Q: How does a nanobody grip a site that mixes charged side chains, greasy ones and exposed backbone, when every polar group it covers must give up water? The target is a TF-B3 domain-containing protein from Rosaceae.

Target sequence: MERCEKELSPSDVNQRLAVTKGMLEFLPPIDPEHDVPVRVLDEMGKVYVFYLSCRQGKHRKPVFQSKQWRVFVKERGIAAGDVIYLWAEENAFHQTQYRIALLKMLFS

Starting nanobody: QLQLVESGGGLVQAGGSLRLSCTASGSTYQMGWFRQGPGKEREFVAYINIIIDITYYADSVKGRFTISRDNAKNTLYLQMNSLKSEDTAVYYCAAISVEDGKFAVWGKGTRVTVSS

A model of the two together, with the target as the first chain:
Amino acid sequence: MERCEKELSPSDVNQRLAVTKGMLEFLPPIDPEHDVPVRVLDEMGKVYVFYLSCRQGKHRKPVFQSKQWRVFVKERGIAAGDVIYLWAEENAFHQTQYRIALLKMLFS
Amino acid sequence: QLQLVESGGGLVQAGGSLRLSCTASGSTYQMGWFRQGPGKEREFVAYINIIIDITYYADSVKGRFTISRDNAKNTLYLQMNSLKSEDTAVYYCAAISVEDGKFAVWGKGTRVTVSS
């Protein structure tokens, strides 16, 4: 399964995750009226639920909303320049349809 | 409490090869090698995320060094080929534990000397 890679920007770390076109190929469809839950299993065996949304407006881009995304960022100690990998992979035990993994670029 | 023990350092002629080992006492999700040459700052050599098998190398070692692991032995390797005098350094193993997730643990280092 191809893994979608993203080098994280300062806004991805401090605010929300801007979702890439590559990620949209396998994520659930955007719902203009509701936030879409995305259940993700990380490489440490922990489940996170991110909310996929695209706010109204001509130049709005889809995101994982800040509230849930920042929990993951804080728990893993993510900094700008770190790389995430996101891909589809079912796990019946955790009831997740997606995986996320991290490559830390600076060891602190 | 994660601990790392490096081995395999030594004296080798330029053009030669050497394999470093690092044994971890606990579960990790990312491990790597760093080095510090005489009078230099510590620098990155190679990373591996051992869960998804993604590797990343410093430009100065690409094509010459290979990072790998043996999950059964909880051991990280660095195969160093075509060694050059500028590879002379103390090599450190570093890892991020599954339990902590944020901070690296460092080994004490193993010395590699490349003679001309």
């Amino acid at each position: 399964m191809e893994r979608c890679e993203k080098e994280l920007s300062p806004s991805d770390v401090n605010q929300r995750l801007a979702v890439t076109k590559g990620m949209l190929e396998f994520l659930p469809p955007i719902d203009p009226e509701h936030d879409v839950p995305v259940r993700v299993l990380d490489e440490m065996g922990k489940v996170y639920v991110f909310y996929l949304s695209c706010r109204q407006g001509k130049h709005r881009k889809p995101v994982f909303q800040s509230k849930q995304w920042r929990v993951f960022v804080k728990e893993r100690g993510i900094a700008a320049g770190d790389v995430i990998y996101l891909w589809a992979e079912e796990n019946a035990f955790h009831q997740t349809q997606y995986r996320i993994a991290l490559l830390k670029m600076l060891f602190s | 409490q994660l601990q790392l023990v490096e081995s395999g350092g030594g004296l080798v002629q330029a053009g030669g090869s050497l394999r470093l080992s690092c044994t971890a006492s606990g579960s990790t999700y990312q491990m790597g090698w760093f080095r510090q040459g005489p009078g230099k700052e510590r620098e990155f050599v190679a990373y591996i995320n051992i869960i998804i098998d993604i590797t990343y190398y410093a430009d100065s070692v690409k094509g010459r060094f290979t990072i790998s692991r043996d999950n059964a032995k909880n051991t990280l390797y660095l195969q160093m080929n075509s060694l050059k005098s500028e590879d002379t350094a103390v090599y450190y193993c570093a890892a991020i534990s599954v339990e902590d997730g944020k901070f690296a643990v460092w080994g004490k280092g193993t010395r590699v000397t490349v003679s001309s």

A: It needs to match the nonpolar shapes while offering the polar groups new partners. Every structure and outcome here reflects a prediction model's view of the interface, not a lab measurement. Numbering runs sequentially along each chain and follows no antibody scheme.

Q: True or false: the variant with Y29F, N49H and K102R is predicted to bind less tightly than the starting nanobody.

A: False; it is predicted to bind far more tightly and becomes the working design. Binder Phe29 keeps the tyrosine's contacts with target Met44 and Arg76 and adds Glu43. His49 preserves the asparagine's hydrogen bonds to target Glu43 and the Leu102 backbone, while its ring rests against Glu43 and Leu103. Binder Arg102 gives up a hydrogen bond to the target's Lys74 backbone and lies along Glu75, Arg76 and Gly77, at a helix end. Broader packing may explain the gain, but no single mutation can be credited.

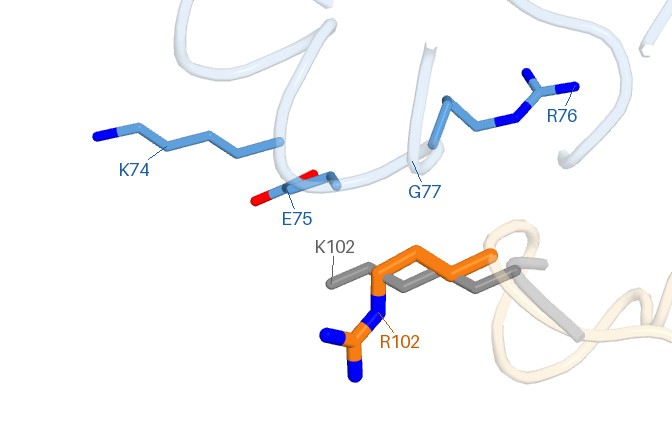
K102R beside target Lys74, Glu75, Arg76 and Gly77, with the old side chain gray, the new one orange and target residues blue. In every panel, a dashed line is a polar contact in that particular model; the discussion ignores those that don't recur across predictions.

Q: Is the variant with F29Y and A104V likely to gain or lose affinity?

A: It is expected to lose affinity, so neither mutation stays. Binder Tyr29 adds a hydrogen bond to target Arg76. In CDR3, Val104 still touches target Phe107 but lacks alanine's backbone hydrogen bond with Ser108. Either change could be responsible.

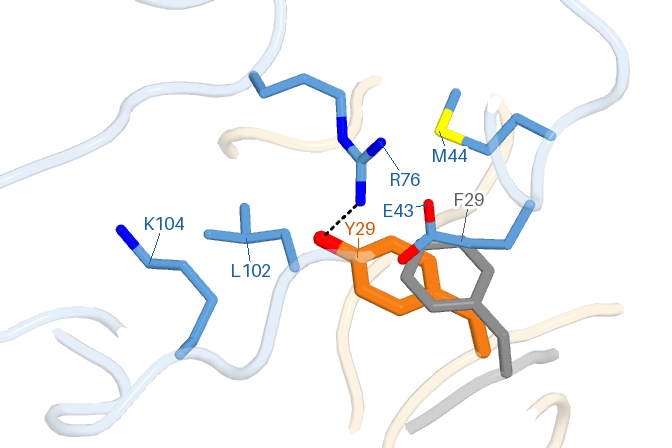
F29Y with target Glu43, Met44 and Arg76.

Q: Where does the variant with Y56W and G101P stand relative to the working design?

A: Ahead in predicted binding, and both mutations are carried forward. Binder Trp56 leans on target Met105, as the tyrosine does. In CDR3, Gly101 only grazes the target, whereas Pro101 settles against its Met44 and Arg76, and binder Val98 also reaches Met44. Proline may stiffen the loop while adding nonpolar surface, though this variant cannot separate the mutations.

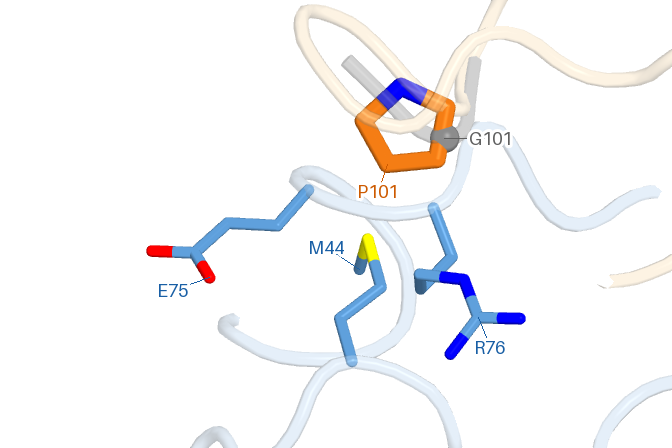
G101P with target Met44, Glu75 and Arg76.

Q: True or false: I51R weakens predicted binding.

A: True, so the binder keeps Ile51 in CDR2. Both side chains touch target Glu43, and arginine adds a hydrogen bond to its backbone, but binder Val98 loses target Met44. The new bond may not repay the cost of partly burying a charge.

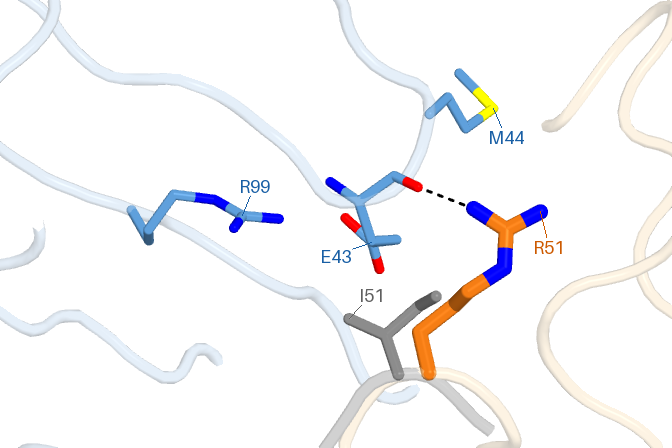
I51R with target Glu43, Met44 and Arg99.

Q: Should Y47W with F103T raise or lower affinity?

A: The prediction is a large drop, and both are set aside. Framework Tyr47 hydrogen-bonds to the target's Met105 backbone; tryptophan loses that bond and shifts its packing from Met105 to Leu106. Binder Thr103 loses phenylalanine's faint touch on target Ser108, and binder Gln30 and Ala94 come away from target Phe107. Together the mutations appear to disturb the seat for the target's C-terminal tail.

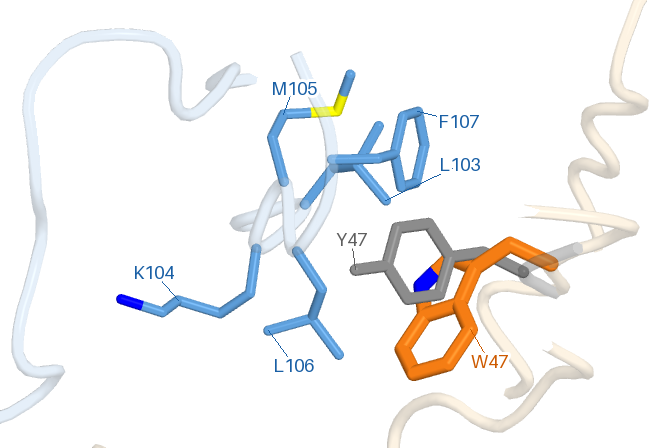
Y47W with target Met105, Leu106 and Phe107.

Q: How does the variant with F29I and R102M compare with the working design?

A: It falls behind in modelled binding and is dropped. In CDR1, Ile29 only skims target Glu43, Met44 and Arg76, which the phenyl ring covers. Binder Met102 keeps target Arg76 but loses Gly77, and the backbone bond from binder Ala104 to target Ser108 disappears. Thinner coverage at either position could contribute.

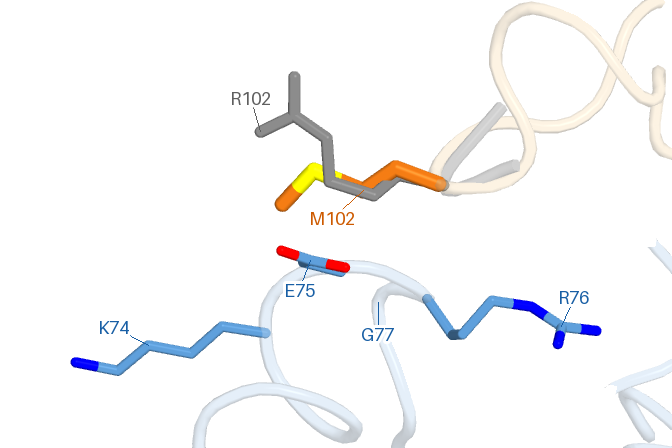
R102M with target Lys74, Glu75, Arg76 and Gly77.

Q: True or false: the variant with A95L and A104V is expected to bind less tightly.

A: True, and by a wide margin, so both alanines stay. Binder position 95 hardly reaches target Phe107 as either alanine or leucine, so the added bulk buys no contact. Binder Val104 again touches Phe107 without the backbone bond to target Ser108. Larger residues may fit poorly at the base of CDR3.

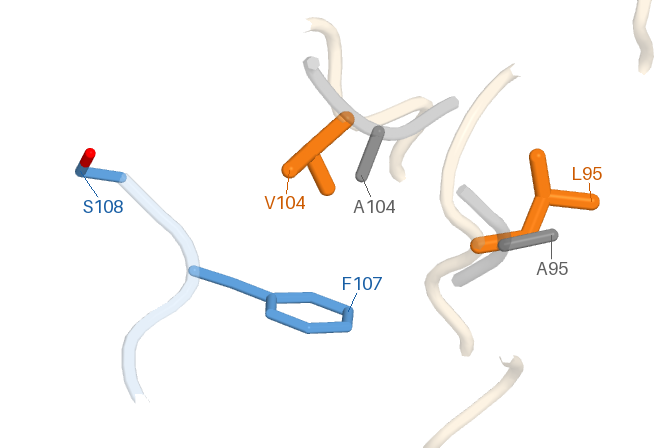
A104V and A95L with target Phe107 and Ser108.

Q: Is A104V alone likely to gain or lose affinity?

A: It is predicted to lose affinity and is not kept. Binder Ala104 sits against target Phe107 and pairs its backbone with Ser108, while valine here makes no lasting contact. Its branched side chain probably hinders a close approach. This mutation could account for the loss seen alongside F29Y, and the steeper loss alongside A95L suggests that leucine carries its own cost.

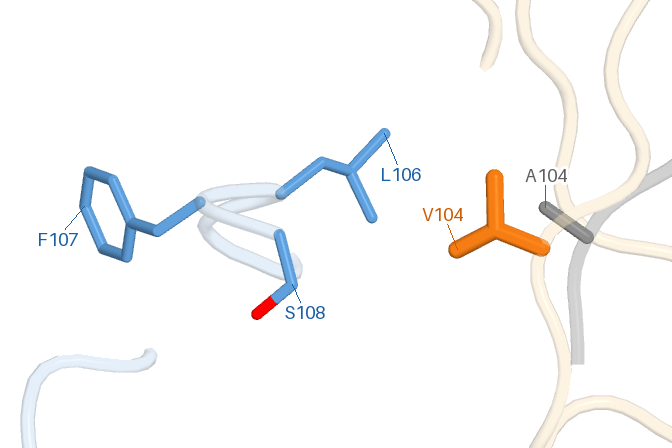
A104V with target Leu106, Phe107 and Ser108.

Q: Where does a variant with I54D, I96F and R102Y stand?

A: Far behind in predicted binding, leaving the working design unchanged. Binder Asp54 nearly loses isoleucine's contact with target Tyr85, while Phe96 keeps the same target partners, Lys104 and Phe107. Binder Tyr102 bonds to the target's Lys74 backbone but leaves Arg76, as does binder Phe29, and binder Pro101 loses target Met44. The losses are too scattered to assign to one mutation.

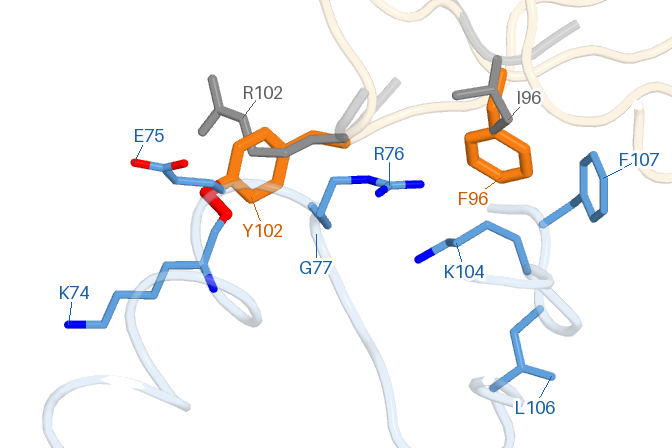
R102Y and I96F with target Lys74, Arg76, Gly77, Lys104 and Phe107.

Q: True or false: combining I52V, P101M and F103S loosens modelled binding.

A: True, greatly, and none is retained. Binder Val52 keeps target Trp87 and Ala101 but loses Tyr85 and Arg3, including the backbone hydrogen bond to the latter. Binder Met101 has the same partners as proline, and Ser103 makes no stable contact. Binder Gln30 and Phe34 also release target Phe107, so the effects seem to spread beyond the mutated sites.

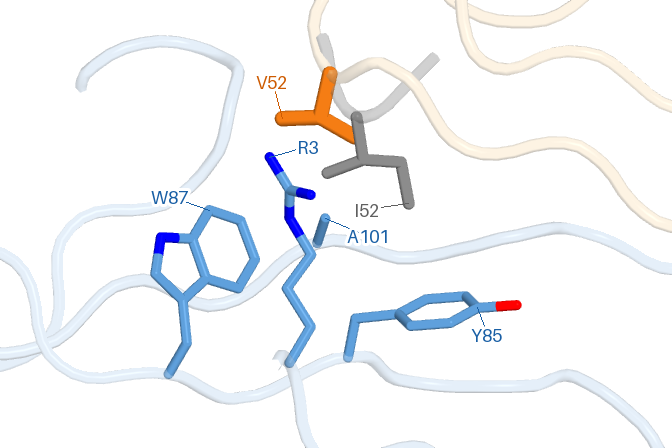
I52V with target Arg3, Tyr85, Trp87 and Ala101.

Q: Is W56Y likely to gain or lose affinity?

A: Likely neither; predicted affinity holds, and Trp56 stays. Either ring rests on target Met105, so the larger one seems unnecessary. This points to G101P as the likelier source of the earlier gain with Y56W.

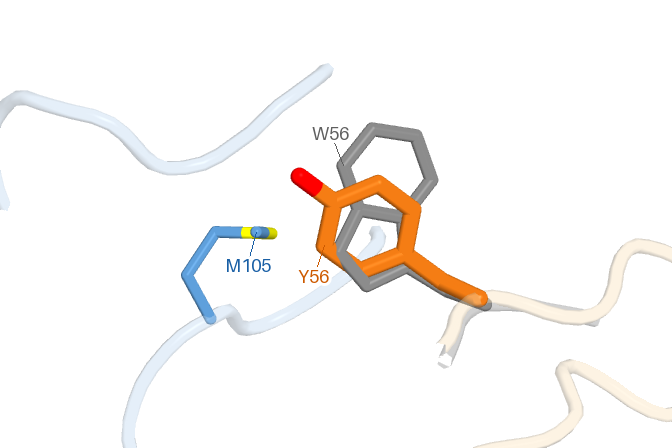
W56Y with target Met105.

Q: Where do I51V, P101G and R102N together place a variant?

A: Behind the working design in computed binding, so they are left out. Binder Val51 still meets target Glu43. Binder Gly101 exchanges proline's packing on target Met44 and Arg76 for a backbone bond with Glu75, while Asn102 bonds to target Arg76 but loses Gly77. Binder Ala104 also loses its bond to target Ser108. The new polar contacts apparently do not cover the losses.

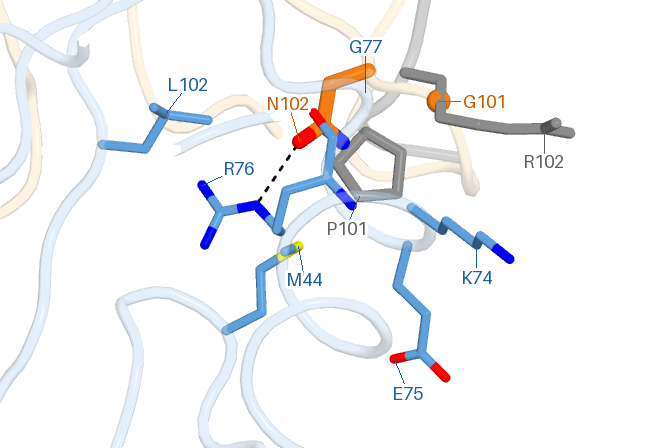
R102N and P101G with target Met44, Glu75, Arg76 and Gly77.

Q: True or false: the I52L variant is predicted to bind less tightly.

A: False; predicted binding is roughly equal, and Ile52 remains. Leucine keeps the backbone hydrogen bond to target Arg3 and the contacts with Arg3, Tyr85, Trp87 and Ala101. This strand surface seems to accept either branching pattern in a nonpolar side chain of this size.

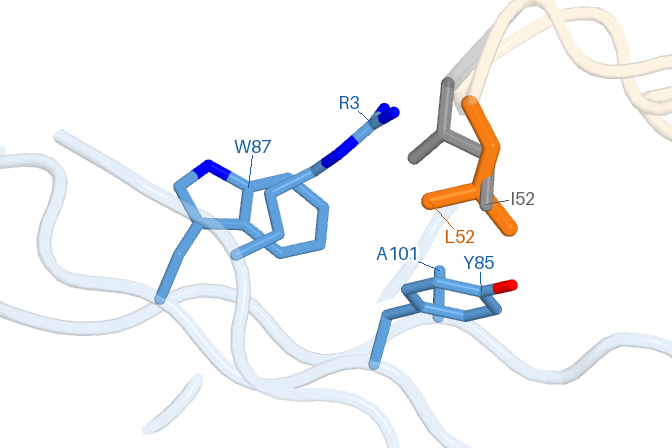
I52L with target Arg3, Tyr85, Trp87 and Ala101.

Q: Should affinity rise or fall with R102S?

A: It is expected to fall, so arginine stays. Binder Ser102 makes a backbone hydrogen bond to target Ser108 but no longer lies against Arg76 and Gly77. This isolates arginine's advantage over serine, plausibly its reach and a positive charge suited to the carbonyl-rich end of a helix.

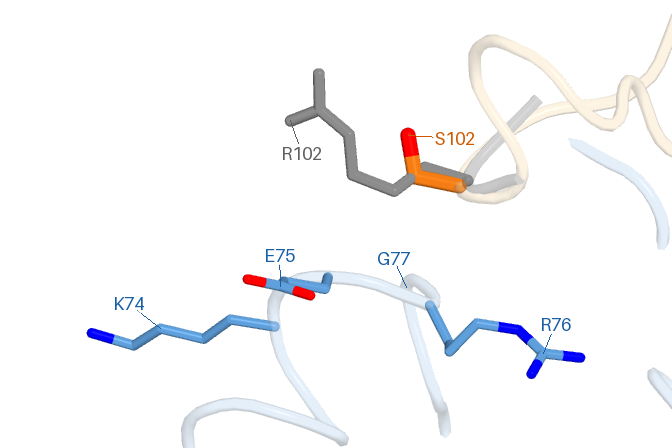
R102S with target Lys74, Glu75, Arg76 and Gly77.

Q: Where does the variant with F29W and G32L stand?

A: Far behind in predicted binding, and it is discarded. Binder Trp29 keeps target Glu43 and Met44 but loses Arg76. Binder Gly32 lies at the edge of target Phe107, whereas Leu32 meets Leu106. The nanobody shifts, and its Gln30, Phe34 and Tyr47 all lose Phe107. Glycine may leave room for that ring, although the tryptophan could also drive the shift.

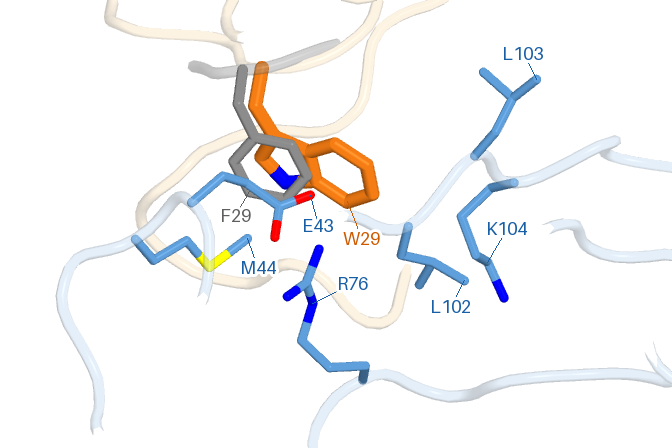
F29W with target Glu43, Met44 and Arg76.

Q: True or false: I51V, W56Y and R102E together reduce computed affinity.

A: True, sharply, and the working design stands. Binder Val51 and Tyr56 keep their partners, but Glu102 scarcely reaches target Glu75, Arg76 and Gly77, and binder Ala104 loses its bond to target Ser108. Since W56Y alone is about neutral, repulsion between the new glutamate and target Glu75 is a reasonable suspect, though I51V is not excluded.

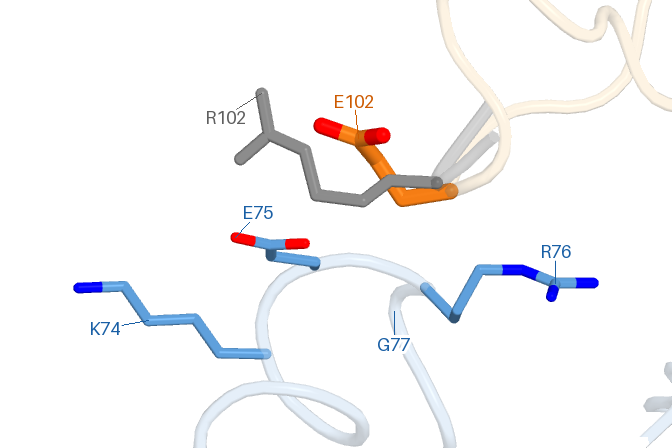
R102E with target Lys74, Glu75, Arg76 and Gly77.

Q: Is the I54R variant likely to gain or lose affinity?

A: It is predicted to gain affinity and becomes the working design. In CDR2, Ile54 simply rests on target Tyr85; arginine hydrogen-bonds to that tyrosine and forms a salt bridge with target Glu5. Nearby, binder Ile51 takes over contact with target Trp87 from Ile52. Complementary charge probably helps, which also fits the poor result for the variant containing Asp54.

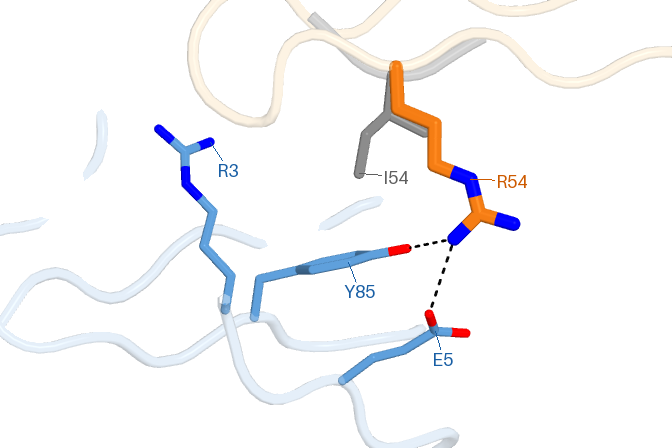
I54R with target Arg3, Glu5 and Tyr85.

Q: Where does H49Y with P101G stand against this working design?

A: Far behind in modelled binding, so neither is adopted. Binder Tyr49 keeps histidine's hydrogen bonds but moves its packing from target Glu43 to Leu102. Binder Gly101 only brushes target Met44 and Arg76, and binder Gln30 no longer packs against target Lys104 and Phe107. A bulkier ring and a looser loop may both contribute.

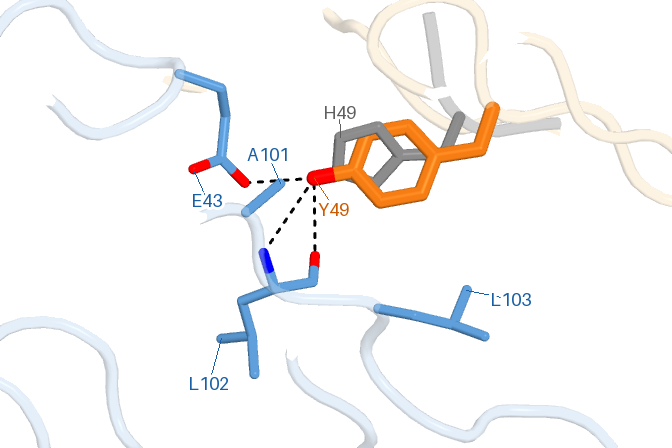
H49Y with target Glu43, Ala101, Leu102 and Leu103.

Q: Which design comes out best overall?

A: The one carrying Y29F, N49H, I54R, Y56W, G101P and K102R. It is predicted to bind far better than the starting nanobody, and its interface is modelled with confidence.

Its sequence: QLQLVESGGGLVQAGGSLRLSCTASGSTFQMGWFRQGPGKEREFVAYIHIIIDRTWYADSVKGRFTISRDNAKNTLYLQMNSLKSEDTAVYYCAAISVEDPRFAVWGKGTRVTVSS

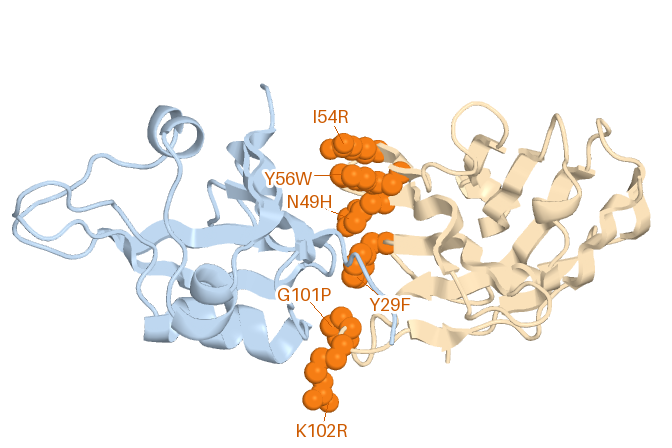
The whole final complex, with the target pale blue, the binder pale orange and side chains that differ from the start as orange spheres.

Q: What does this target want from a binder?

A: The predictions favor a snug seat for target Phe107, built from binder Gln30, Phe34, Tyr47, Ala94, Ile96, Ala104 and Trp106, with Gln30 and Tyr47 hydrogen-bonding to the tail's backbone. Around target Glu43, Met44 and Arg76, they favor binder Phe29, His49, a compact Pro101 and a long, positive Arg102, though only the last is examined by a lone mutation. On the target's strands, they favor isoleucine over arginine at binder position 51, isoleucine or leucine at 52, and arginine at 54 facing target Glu5. Tyrosine and tryptophan serve about equally at binder position 56.

They disfavor valine at binder position 104 and serine at 102. With less certainty, because the mutations come in groups, they also disfavor extra bulk at binder positions 32, 47 and 95, small polar replacements for Phe103, and acids at 54 or 102. In these predictions, a new hydrogen bond alone seldom makes up for lost packing.